Client: The target is a DUF7574 domain-containing protein from an unclassified Microbacterium.

Target sequence: MSTLDDHYIQFEGSDDLDFVPVVDVDLGESYEWDEFHAWYSPSRRAYFWASGAGCSCNSFADDLRSLDDFENGRARADVMAALNRYFDGQYYDRSQQRADALYTVNAFRPTEATR

Starting minibinder: NLEELKAEYEELKELVFLFKRLIEEAKEIKKKLPKGEQAEIEIIIKILNMMKFMTEKEGKKVKKMMEQ

Predicted structure:
């Protein structure tokens, strides 16, 4: 069982992915969703992430049907840039949530993830 | 206790995946129906999507309780 299941993501081969959680942002309320999630894969030496928003007619996982549907990058800075783009798109002031998310990514240690 | 929460969380995840399968099956049924006969299956699909969404939300609540 993979950490992708925690976000209801399942597709052919997903159970074999060695994704370790890096950061989880969930801004959704009531019947809406608005999320950013990122992982690190030790075997691929790369970060993978996705984000989006919507209402109860779909959910975060609905468009994640293969590994190609994730964005990816090799550096922590790639995730931080993606987080900033996600928060730059927010209508409401989310400065604390942005700071917390960036701190979490900055604290992540890929070498500990290979254990 | 934590073991009860873990079991509940796993059941909620399984339920979400069941709803996903039911929605896909309902969409396949819809494709085979004449256009004038699709209203009832469309309602079923909407209900299944709502049930899936609410189950996802409940799972997130349980997971957060496990982390406290």
């Amino acid at each position: 069982m993979s950490t992708l299941d925690d976000h209801y993501i399942q597709f052919e081969g997903s159970d074999d992915l060695d994704f370790v959680p890096v950061v989880d942002v969930d801004l959704g309320e009531s019947y809406e969703w608005d999320e950013f999630h990122a992982w690190y894969s030790p075997s691929r030496r790369a970060y993978f992430w996705a984000s989006g928003a919507g209402c109860s007619c779909n959910s975060f996982a609905d468009d994640l049907r293969s590994l190609d549907d994730f964005e990816n990058g090799r550096a922590r800075a790639d995730v931080m840039a993606a987080l900033n783009r996600y928060f730059d798109g927010q209508y409401y002031d989310r400065s604390q949530q942005r700071a917390d998310a960036l701190y979490t990514v900055n604290a992540f240690r890929p070498t500990e993830a290979t254990r | 206790n934590l073991e009860e929460l873990k079991a509940e969380y796993e059941e909620l995840k399984e339920l979400v995946f069941l709803f996903k399968r039911l929605i896909e099956e309902a969409k396949e049924i819809k494709k085979k129906l004449p256009k004038g006969e699709q209203a009832e299956i469309e309602i079923i699909i909407k209900i299944l999507n709502m049930m899936k969404f609410m189950t996802e939300k409940e799972g997130k609540k349980v997971k957060k309780m496990m982390e406290q």

Consultant: All structures and effects on binding here are computed predictions, not measurements.

Client: The first round mutates the binder with K13T and K57R. In helix 1, K13 lies against target D5 and Y8 and forms a salt bridge with D6; in helix 2, K57 only grazes target residues around S30.

Consultant: This is expected to be a weaker binder, so the starting design stays as the template. T13 touches target M1 and Y8, and R57 hydrogen-bonds to the backbone of target S30. Losing a positive charge beside the acidic D6 may outweigh those gains.

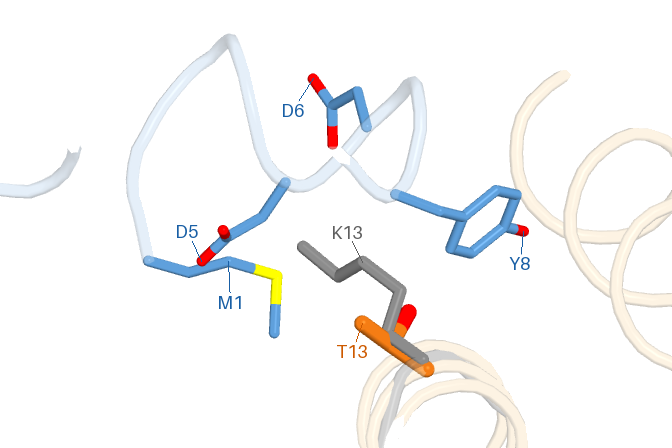
K13T near target M1, D5, D6 and Y8, with the old side chain gray, the new one orange and target residues blue. Dashes in these pictures mark polar contacts in a single prediction; the discussion ignores those that don't recur across predictions.

Client: What about Y9F with N49R? Y9 hydrogen-bonds to target D6, while N49 brushes target S56 and C57.

Consultant: The pair is predicted to stabilize the complex and enters the template. F9 rests against D6 without the hydroxyl's bond, and R49 remains at the fringe. These contacts don't readily explain the gain.

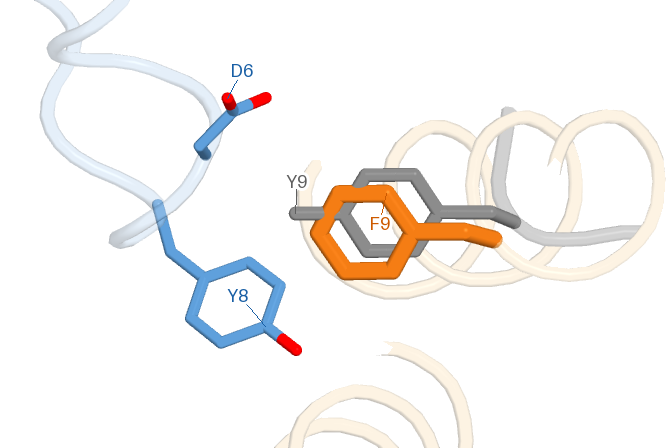
Y9F beside target D6 and Y8.

Client: Next come R49L and F53H. R49 makes little contact, and F53 sits against target Y31, E32, W33 and S56.

Consultant: A weaker binder is expected. L49 meets target C57, and H53 bonds to the backbone of target S30 but leaves E32 and W33. The smaller, more polar ring probably covers this aromatic patch less well.

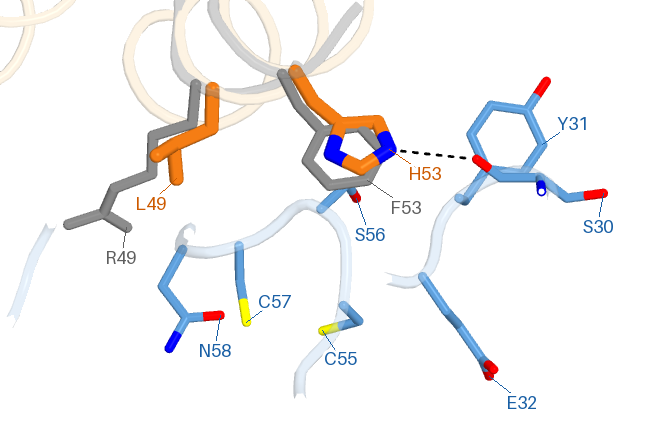
F53H and R49L near target S30, Y31, S56 and C57.

Client: And M50N with F53Q? M50 touches target S56, beside the patch under F53.

Consultant: They are predicted to destabilize the complex greatly. N50 has no lasting contact, Q53 bonds to the target backbone from S56 to N58, and binder M54 loses target Y31. Backbone bonds seem a poor substitute for burying nonpolar surface.

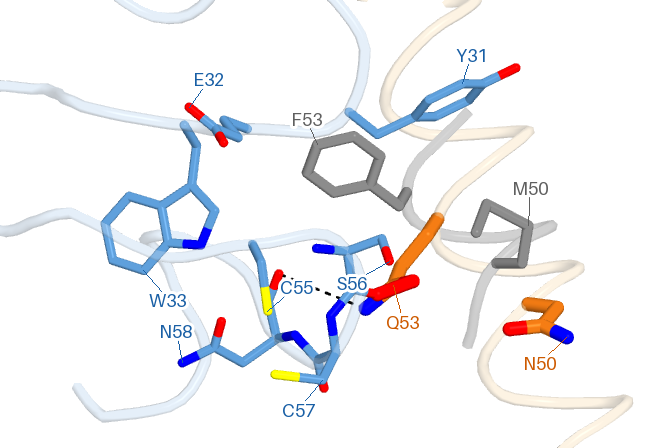
F53Q and M50N near target Y31, W33, S56 and C57.

Client: Suppose helix 1 takes K20R and E24D. K20 skims target Y8, and E24 has no steady partner.

Consultant: That is expected to be a stronger binder, and it becomes the template. R20 hydrogen-bonds to the backbone of target Q10 and lies against Q10 and R65, while D24 forms a salt bridge with R65. The acid may also offset the repulsion between the neighboring arginines.

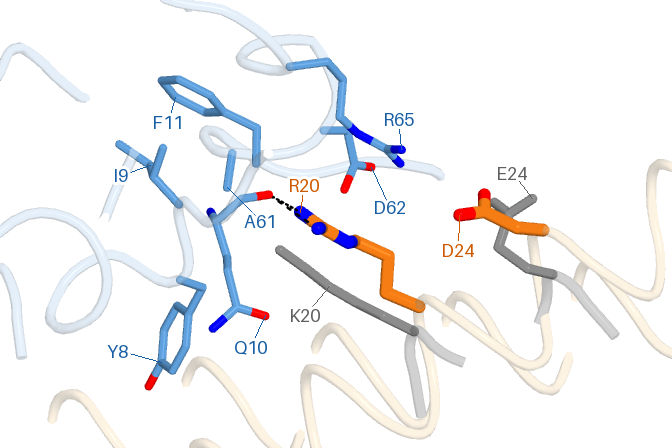
K20R and E24D near target Y8, Q10 and R65.

Client: How do D24N and K60H fare? D24 pairs with target R65, and K60, in helix 2, with target D26 and E35.

Consultant: The prediction is a much weaker binder. N24 loses its partner, H60 touches target Y8 instead of the acids, and binder R20 leaves Q10. Asparagine is neutral and histidine mostly so, making the lost charge pairs the likely cause.

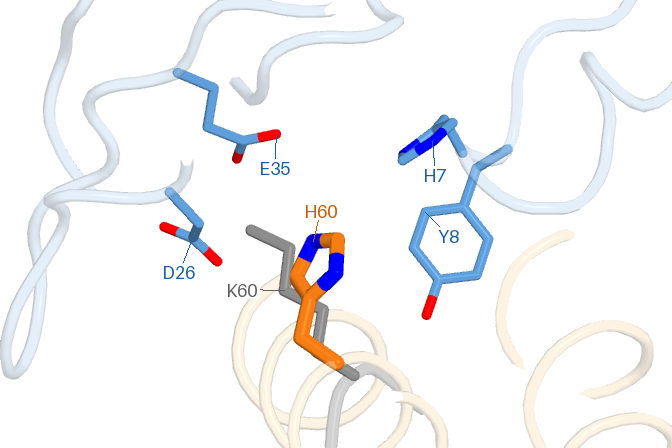
K60H near target Y8, D26 and E35.

Client: Now K27E, E42Q and M50F. Of the old residues, only M50 keeps contact with the target, at S56.

Consultant: Together they are predicted to stabilize the complex, and all join the template. F50 reaches target Y31 as well as S56, while E27 and Q42 remain off the interface. Binder R49 gains a salt bridge with target D62, and F9 reaches target Y8. Aromatic packing plausibly helps, though F50's contribution isn't isolated.

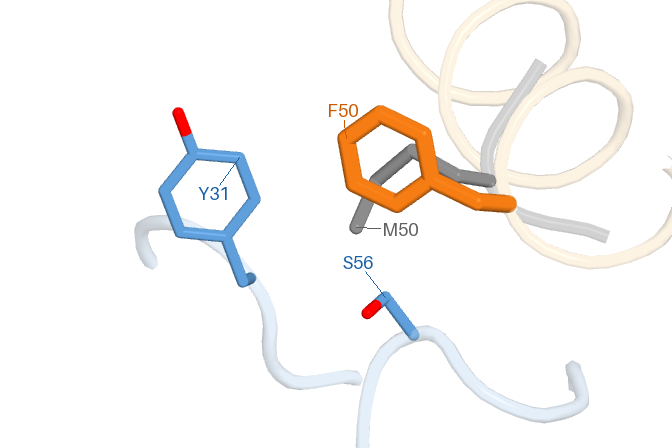
M50F beside target Y31 and S56.

Client: What of R49H and T55K? R49 lies on target C57 and pairs with D62; T55 hardly reaches target Y8.

Consultant: This should be a weaker binder, according to the prediction. H49 stays on C57 and bonds to its backbone, but the salt bridge is gone, and K55 remains marginal. Arginine's reach and charge probably suit D62 better.

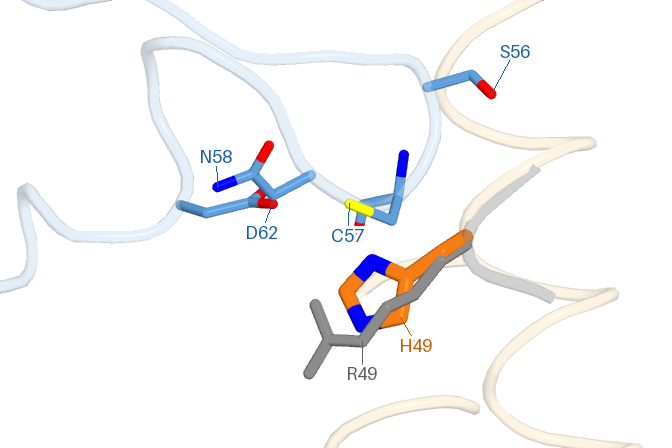
R49H near target C57 and D62.

Client: Take F50W with E56D. F50 covers target Y31 and S56. E56 hydrogen-bonds to target S59, lies against target Y8 and bonds to it through its own backbone.

Consultant: A large destabilization of the complex is predicted. W50 scarcely meets Y31 or S56, and D56 keeps Y8 but loses S59. Tryptophan may be too bulky here, and aspartate too short.

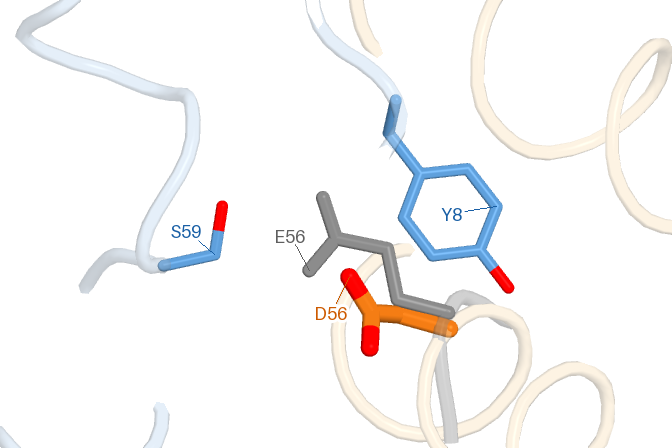
E56D beside target Y8 and S59.

Client: Then V16I, D24S and E56F? V16 touches target Y8, D24 pairs with target R65, and E56 links target Y8 and S59.

Consultant: It is expected to be a far weaker binder. No reliable bound arrangement emerges, so the new contacts are unknown. Removing the acids that engage R65 and S59 could be responsible, as could crowding around Y8.

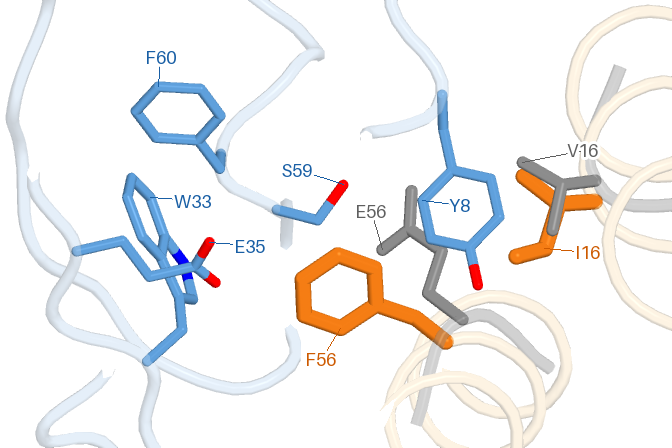
E56F and V16I near target Y8, W33 and S59, in an uncertain pose.

Client: Consider N1S, E8L and I43G. None of these binder positions holds a steady target contact.

Consultant: Predicted binding is essentially unchanged, and the template stays. The replacements also make no lasting contact, which probably explains the tolerance.

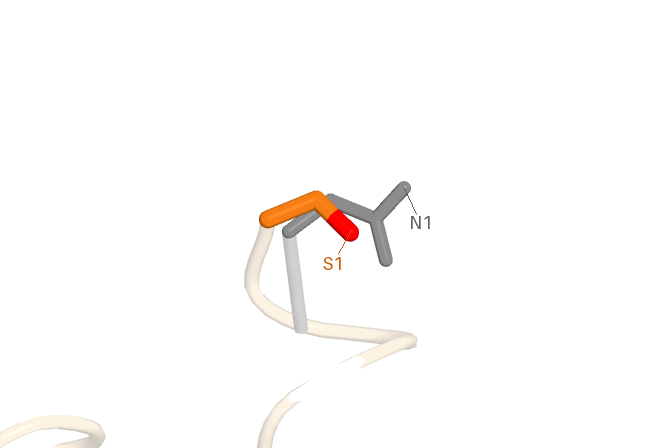
N1S, with no target residue close enough to draw.

Client: What about A26L, P34S and I41L? They sit in helix 1, the connecting loop and helix 2, all without regular target contact.

Consultant: The complex is predicted to be about as stable, so these aren't kept. The new residues stay clear of the target. Elsewhere, binder K63 pairs with target D6 and F9 slips off target Y8, with no evident net effect.

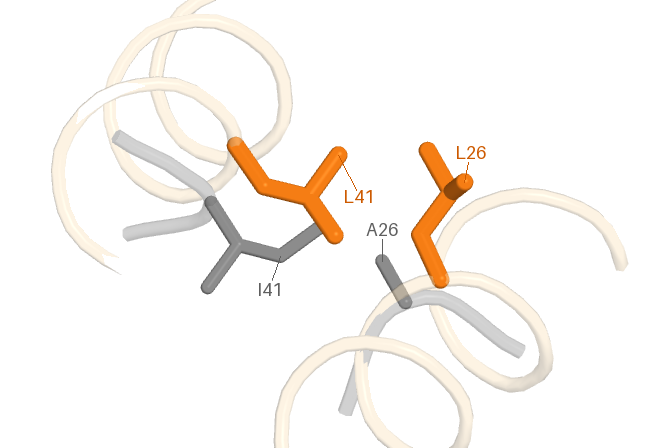
A26L and I41L, with no target residue close enough to draw.

Client: Another round has F17W and K52E. F17 rests on target D5, Y8 and Q10; K52 hydrogen-bonds to target S59 and forms a salt bridge with D62.

Consultant: These are predicted to destabilize the complex sharply. W17 keeps D5 and Q10 and bonds to Y8's backbone, but E52 loses both interactions and puts a negative charge beside D62. That repulsion is a likely cause, though binder K13 also loses its bridge to target D6.

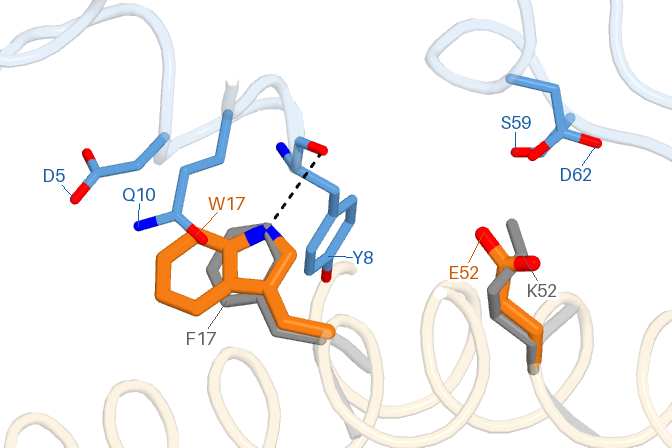
F17W and K52E near target D5, Y8, Q10, S59 and D62.

Client: And F9E, R49Y and F53P? F9 touches target D6 and Y8, R49 target C57 and D62, and F53 the target's Y31 and W33 patch.

Consultant: Expect a much weaker binder. All the new residues make only glancing contact, and binder F50 loses target Y31 and S56. Proline may distort helix 2, while glutamate is an unpromising neighbor for D6.

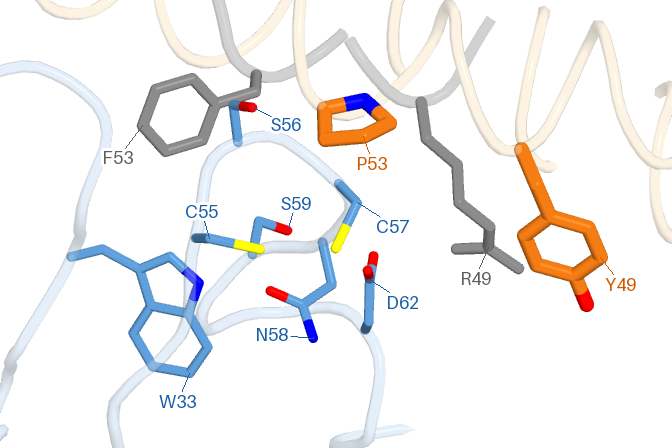
F53P and R49Y near target W33, S56, C57 and D62.

Client: How about F17R with F53S? F17 lies across target D5, Y8 and Q10, and F53 across target Y31, E32, W33 and S56.

Consultant: The complex is predicted to be greatly destabilized. R17 trades its packing for a salt bridge with D5, and S53 retains only S56. The new charge pair apparently cannot repay the lost aromatic contacts.

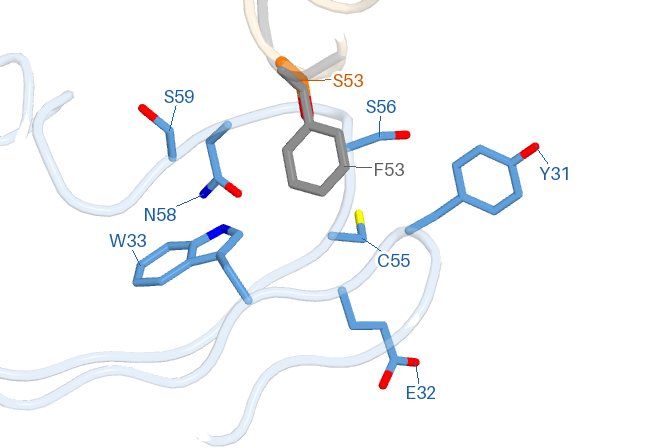
F53S near target Y31, E32, W33 and S56.

Client: What happens with F50T and F53W? Both phenylalanines touch target Y31 and S56, and F53 also reaches E32 and W33.

Consultant: This is expected to be a far weaker binder. T50 loses steady contact, W53 holds only Y31 and S56, and binder R49 leaves target C57 and D62. A larger ring at 53 seems unable to compensate for a small residue at 50.

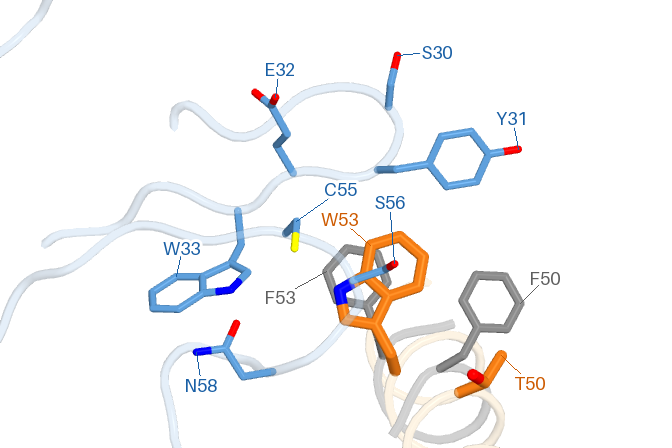
F53W and F50T near target Y31, E32, W33 and S56.

Client: Which design is best overall?

Consultant: The template carrying Y9F, K20R, E24D, K27E, E42Q, N49R and M50F. It is expected to be a much stronger binder than the start, and its interface is modelled with confidence.

Final sequence: NLEELKAEFEELKELVFLFRRLIDEAEEIKKKLPKGEQAEIQIIIKILRFMKFMTEKEGKKVKKMMEQ

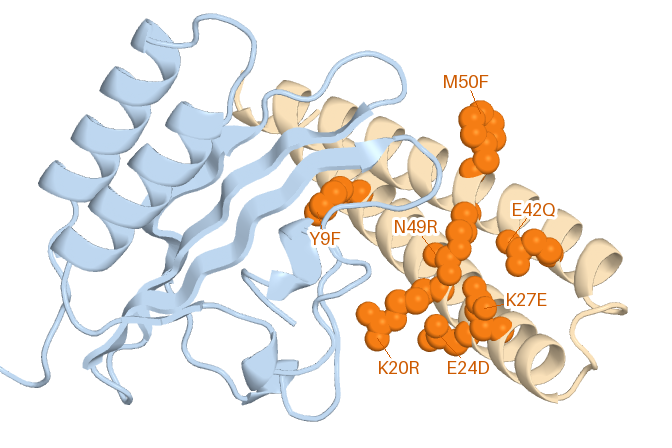
The final complex, with the target pale blue, the binder pale orange and side chains that differ from the start as orange spheres.

Client: So what does this target want from a binder?

Consultant: The predictions favor nonpolar packing in two areas, bordered by complementary charges. In helix 2, binder F50, F53 and M54 cover target Y31, with F53 extending to W33. In helix 1, binder F9, V16 and F17 gather around target Y8.

Around these, they favor positive binder residues facing target acids: K13 at D5 and D6, R49 and K52 at D62, and K60 at D26 and E35. Binder D24 supplies the opposite charge for target R65, R20 bonds to the backbone of target Q10, and E56 has the length to reach target S59.

They disfavor neutralizing or reversing those paired charges, putting small or polar residues or proline in place of the phenylalanines, and enlarging those rings to tryptophan. Binder positions 1, 8, 26, 34, 41 and 43 appear tolerant. Since mutations always come in groups, each single-position preference remains an inference.